Interviewer: The target is a bacterial PemK/MazF family toxin from a type II toxin-antitoxin system: MTTPTRGELWWCEHPDIGRRPVAVLSRDAAIRGRRLAIVAPCTTTVRGLPSEVRLHPGEDPVPRDCVVNLDSIEQVSIALLTDRLGRLSDDRLRALCAALAVAVDC

The starting design is a 79-residue minibinder: HPETLEELIEESKRAGRRLLAREKAGKPITDEGWEFIAHLIKVRRAHEAGKVTPRMERRLRRMLSAATAYLERAEAADQ

In silico complex, binder last:
Amino acid sequence: MTTPTRGELWWCEHPDIGRRPVAVLSRDAAIRGRRLAIVAPCTTTVRGLPSEVRLHPGEDPVPRDCVVNLDSIEQVSIALLTDRLGRLSDDRLRALCAALAVAVDC
Amino acid sequence: HPETLEELIEESKRAGRRLLAREKAGKPITDEGWEFIAHLIKVRRAHEAGKVTPRMERRLRRMLSAATAYLERAEAADQ
Repeated sequence: MTTPTRGELWWCEHPDIGRRPVAVLSRDAAIRGRRLAIVAPCTTTVRGLPSEVRLHPGEDPVPRDCVVNLDSIEQVSIALLTDRLGRLSDDRLRALCAALAVAVDC
Repeated sequence: HPETLEELIEESKRAGRRLLAREKAGKPITDEGWEFIAHLIKVRRAHEAGKVTPRMERRLRRMLSAATAYLERAEAADQ
């Protein structure tokens, strides 16, 4: 079982909200050291917010159109990250960082 | 030291922006910094809804203090 790394999408078995894809934001060394990752959830509801990043099948490793929601980041145990979907491009990771800055209300 | 919730949130946004600017410049945010950012966003959203609890506020105050101390040390080391 590979350890999640920054920029990857994983299926997360969240105990409260169920199974959904998440994007991994925290750096690899931090994940390995504490067995925790900071993640942002992917949802199929698009609200058009600047804190959202759109993902598309064929361009991104997702099964359907969805958004990464940077308003909802959280820390989770890597034990909840069960199945790797793939890795986001560097352009997508830059877009995630920009959307996170908006979520902080820079 | 911020005296009101609104001042606490504004000071926390400034610290969060400093952490994110460092990340963009290739200086990774620590686990503690990420936890602070996540909690700041939660408090900001709760404040917009009028639902910030004293526990949420106290946690943000502790995290802001730690984040500020970290930034001062990290920025001094950059000199």

Where do they meet?

Designer: Binder L20, W34 and I41, on helices 1 and 2, cover a hydrophobic patch that includes target I38, I73, L100 and V104. Around it lie the target's charged R6, R27, R34 and D71. All structures and effects here are computed predictions, with no binding measured.

Interviewer: Is binding better after the binder replacements E23Y and R44F, or not?

Designer: It's predicted to be worse. Y23 still hydrogen-bonds to target R6, but the salt bridges to R6 and R27 go. F44 touches target C106, giving up a salt bridge to D71 and a hydrogen bond to A103's backbone. Either replacement could be responsible. The start remains the incumbent, our best design so far.

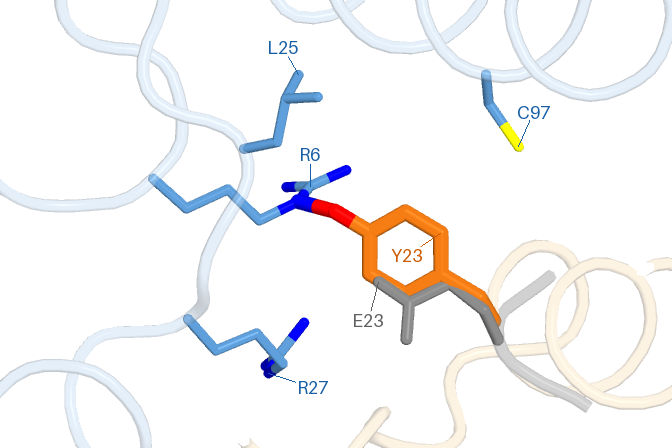
E23Y is shown near target R6 and R27, with the old side chain gray, the new one orange and target residues blue. Throughout, dashed lines are the polar contacts of just the one model drawn; the text follows the consensus of the predictions, so the two can differ.

Interviewer: Rank L20K against the incumbent: which binds more strongly?

Designer: The incumbent, by a wide predicted margin. Binder L20 rests against target L100, A101 and V104, whereas the lysine design has no reliable placement. Burying a charge there is probably costly.

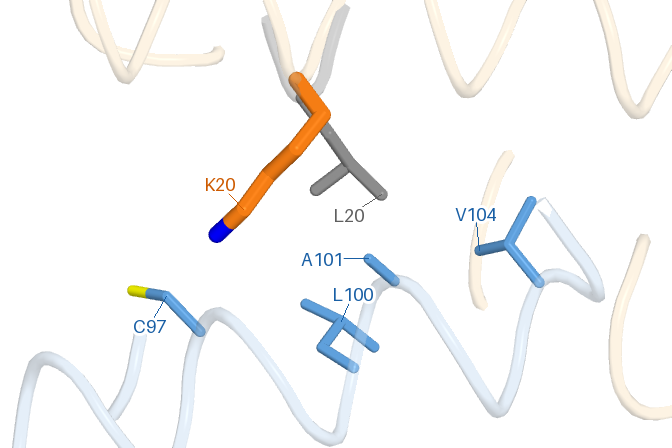
L20K is overlaid on the earlier pose, beside target L100, A101 and V104.

Interviewer: Can P28Q with E35H be regarded as beneficial?

Designer: No, the pair is predicted to be inconsequential. In the binder's loop, Q28 meets target R27 as proline does. H35 turns a glancing contact with target Q75 into packing and a hydrogen bond, without evident benefit.

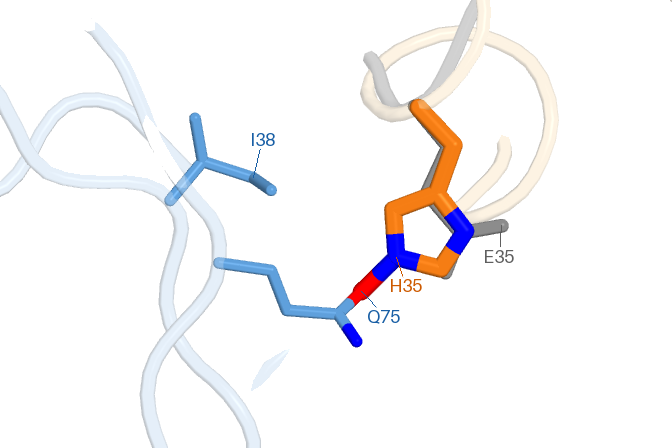
E35H is shown with target I38 and Q75.

Interviewer: Does I41L reduce binding?

Designer: No, it increases predicted binding, and this design becomes the incumbent. Both side chains touch target D71, I73, A103 and V104, so leucine's different branching may simply fit better. Nearby, binder W34 trades target S26 for I73, and binder R45 gains target S72.

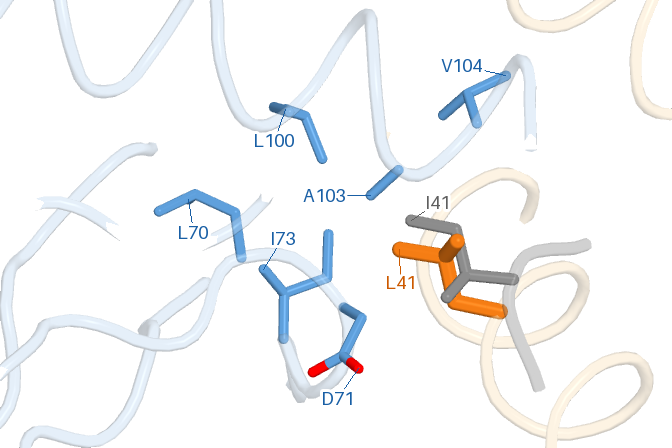
I41L is shown among target D71, I73, A103 and V104.

Interviewer: Is binding better after I37M?

Designer: No, it's modelled as worse. Binder I37, on helix 2, only grazes target I73, L100 and V104. Methionine loses the L100 contact, and binder W34 shifts from target I73 to L25, so the harm may be indirect.

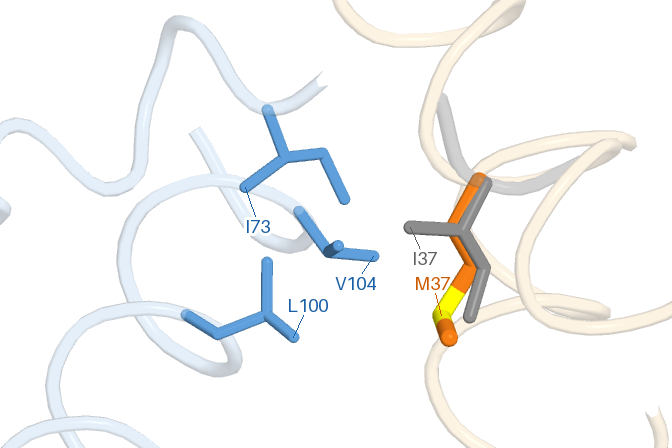
I37M is shown with target I73, L100 and V104.

Interviewer: Which binds more strongly, L20F or the incumbent?

Designer: The incumbent is predicted to be far stronger. F20 still reaches target L100, A101 and V104, but binder D31 loses its salt bridge to target R34, and binder W34 and R45 lose target I73 and S72 respectively. The ring may nudge helix 2 out of position.

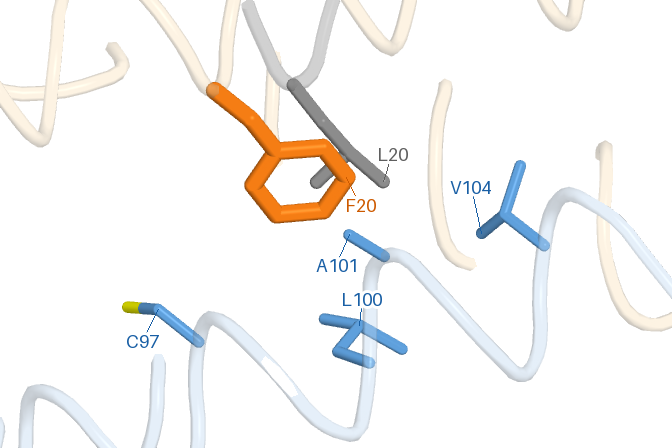
L20F is shown against target L100, A101 and V104.

Interviewer: Can L20Q be considered beneficial?

Designer: No, it's predicted to be highly detrimental. Of leucine's three target partners, glutamine retains only A101. Even without a charge, a polar group seems ill suited to this surface.

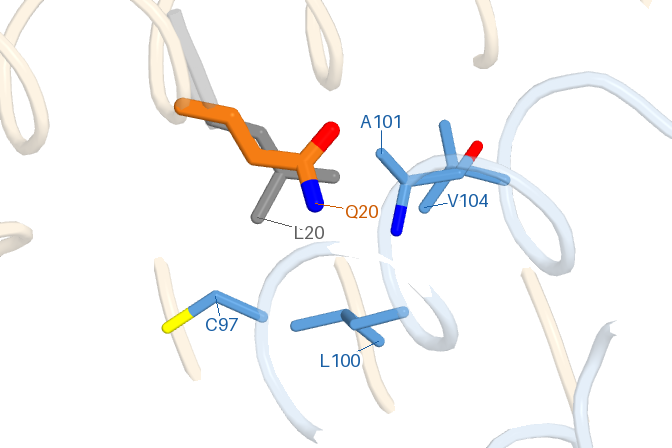
L20Q is shown beside target L100, A101 and V104.

Interviewer: Does L20W reduce binding?

Designer: Yes, sharply, in the prediction. Leucine's packing against the target helix gives way to an uncertain pose, leaving no contacts to interpret. Tryptophan is plausibly too bulky.

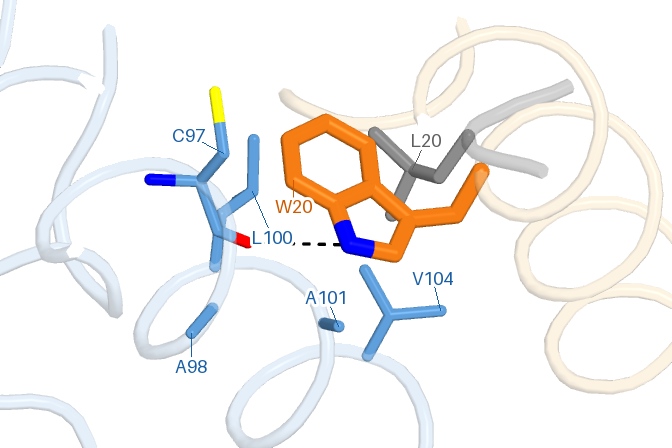
L20W is shown near target C97, L100, A101 and V104.

Interviewer: Is binding better after R44K, or not?

Designer: Far better, the prediction says, and K44 joins L41 in the incumbent. Arginine hydrogen-bonds to the backbone of target A103 and leans on C106; lysine bonds to the backbones of A103, V104 and C106. Its compact charged tip probably suits the carbonyls exposed where the target helix ends.

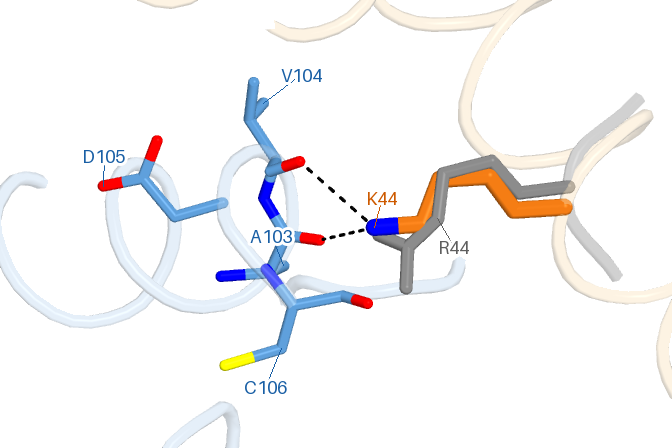
R44K is shown with target A103, V104 and C106.

Interviewer: How does R17L with A38V rank against the incumbent?

Designer: The variant is predicted to bind more strongly, so both replacements carry forward. On helix 1, L17 gives up a salt bridge to target D105 but keeps touching it and adds A101 and V104. On helix 2, V38 extends alanine's contact with target I73 to I38 and E74. Both add nonpolar packing, though neither can be credited alone.

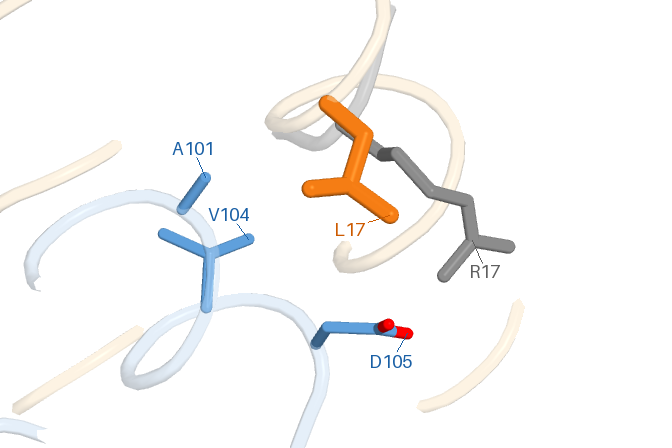
R17L is shown with target A101, V104 and D105.

Interviewer: Is P28E beneficial for engaging the target?

Designer: No, its computed effect is negligible. Like proline, glutamate lies against target R27, forming no salt bridge despite the opposite charges.

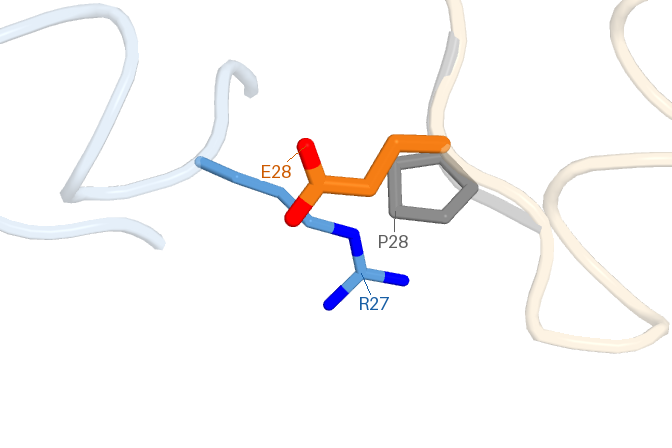
P28E is shown beside target R27.

Interviewer: Does V38F reduce binding?

Designer: Yes, predicted binding falls steeply. F38 keeps target I73 and E74 but exchanges I38 for Q75, and binder D31 loses its salt bridge to target R34. The ring may be too large to sit where valine does.

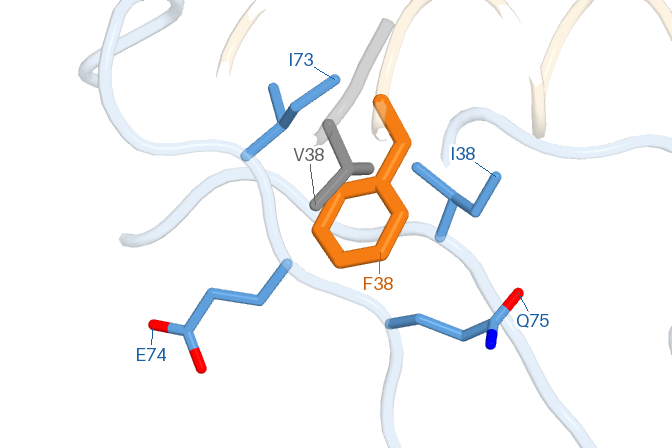
V38F is shown among target I38, I73, E74 and Q75.

Interviewer: Is binding better after L41Y?

Designer: No, it's expected to be far worse. Tyrosine keeps target I73, A103 and V104, adding contact with D71 and a hydrogen bond to L70's backbone. Those contacts don't explain the loss, though crowding is possible.

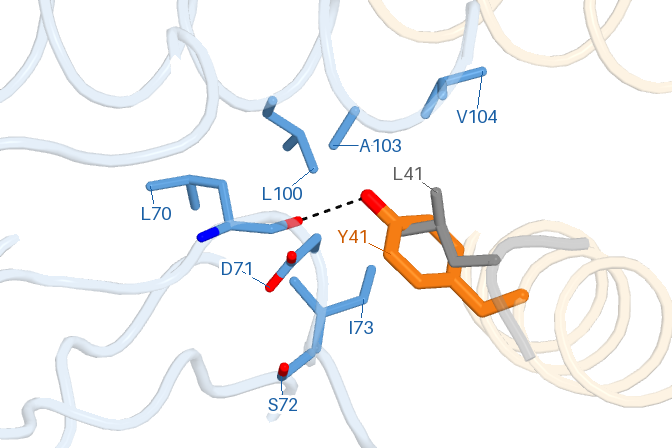
L41Y is shown with target L70, D71, I73, A103 and V104.

Interviewer: Rank W34Q with E35L against the incumbent.

Designer: The incumbent binds far more strongly in the prediction. Binder W34 spans target S26, I38, I73 and L100, while binder E35 forms a salt bridge with target R34. The variant sits differently, with Q34 merely brushing target R35, S77, I78 and A79, and L35 finding no lasting partner. The two effects can't be separated.

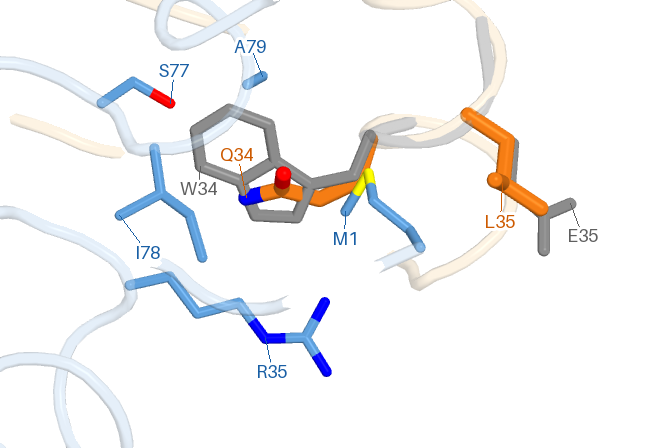
W34Q and E35L are shown near target R35, S77, I78 and A79, with the old binder overlaid on the new pose.

Interviewer: Can K44I be regarded as beneficial?

Designer: No, it's modelled as very detrimental. Isoleucine touches target V104, but its side chain cannot make lysine's hydrogen bonds to the A103 and V104 backbones, which suggests those bonds matter.

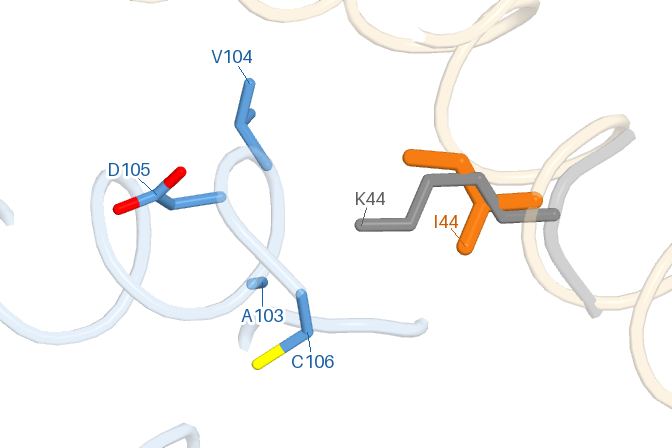
K44I is shown beside target A103 and V104.

Interviewer: Does K13R with D31A reduce binding?

Designer: No, predicted binding holds, and the incumbent stays. R13, on helix 1, still touches target D105 but loses the backbone hydrogen bond. A31 touches target R34 without aspartate's salt bridge; binder E32 forms one instead, perhaps compensating.

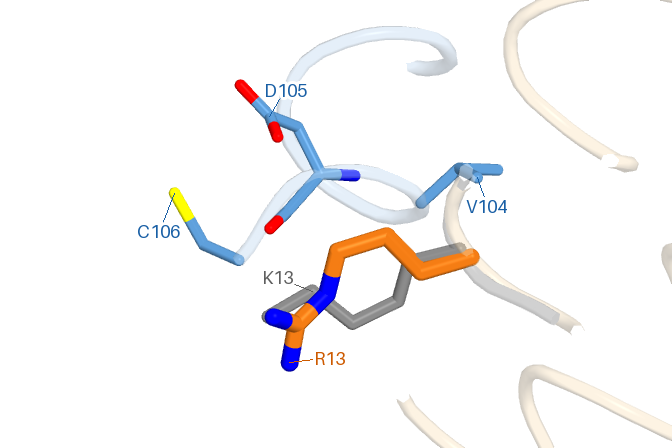
K13R is shown with target V104, D105 and C106.

Interviewer: Is binding better after L17I with L20A?

Designer: No, it's predicted to be much worse. I17 keeps only target D105, A20 keeps only target A101, and binder L41 also loses target V104. Uncovering V104 is a plausible cause, though each replacement's share is unknown.

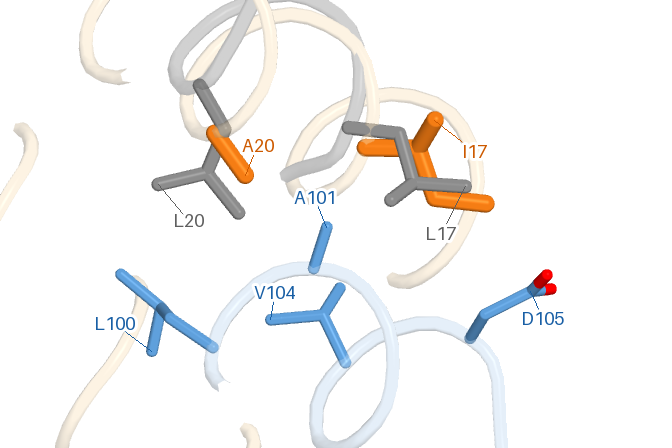
L17I and L20A are shown with target L100, A101, V104 and D105.

Interviewer: Which design comes out best overall?

Designer: The one carrying R17L, A38V, I41L and R44K, which has a confidently modelled interface and is predicted to bind far better than the start: HPETLEELIEESKRAGLRLLAREKAGKPITDEGWEFIVHLLKVKRAHEAGKVTPRMERRLRRMLSAATAYLERAEAADQ

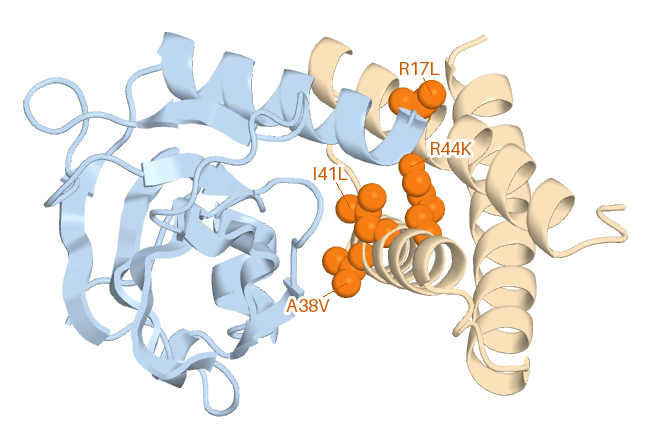
The whole final complex is shown with the target pale blue, the binder pale orange and side chains that differ from the start as orange spheres.

Interviewer: What does this target want from a binder?

Designer: The predictions favor closely fitted hydrophobic side chains: binder L20 against target L100, A101 and V104, and binder L41 against target I73, A103 and V104. Binder L17, W34 and V38 extend that surface, though their support comes from paired replacements. At binder position 44, lysine is favored for hydrogen bonding to the end of the target helix.

Around the edge, the preferred design pairs binder E23 with target R6 and R27, and binder D31 and E35 with target R34, although binder positions 13, 28, 31 and 35 tolerate some change. The predictions argue against aromatic rings at binder positions 20, 38 and 41, polar or charged groups at 20, methionine at 37, and a nonpolar side chain at 44.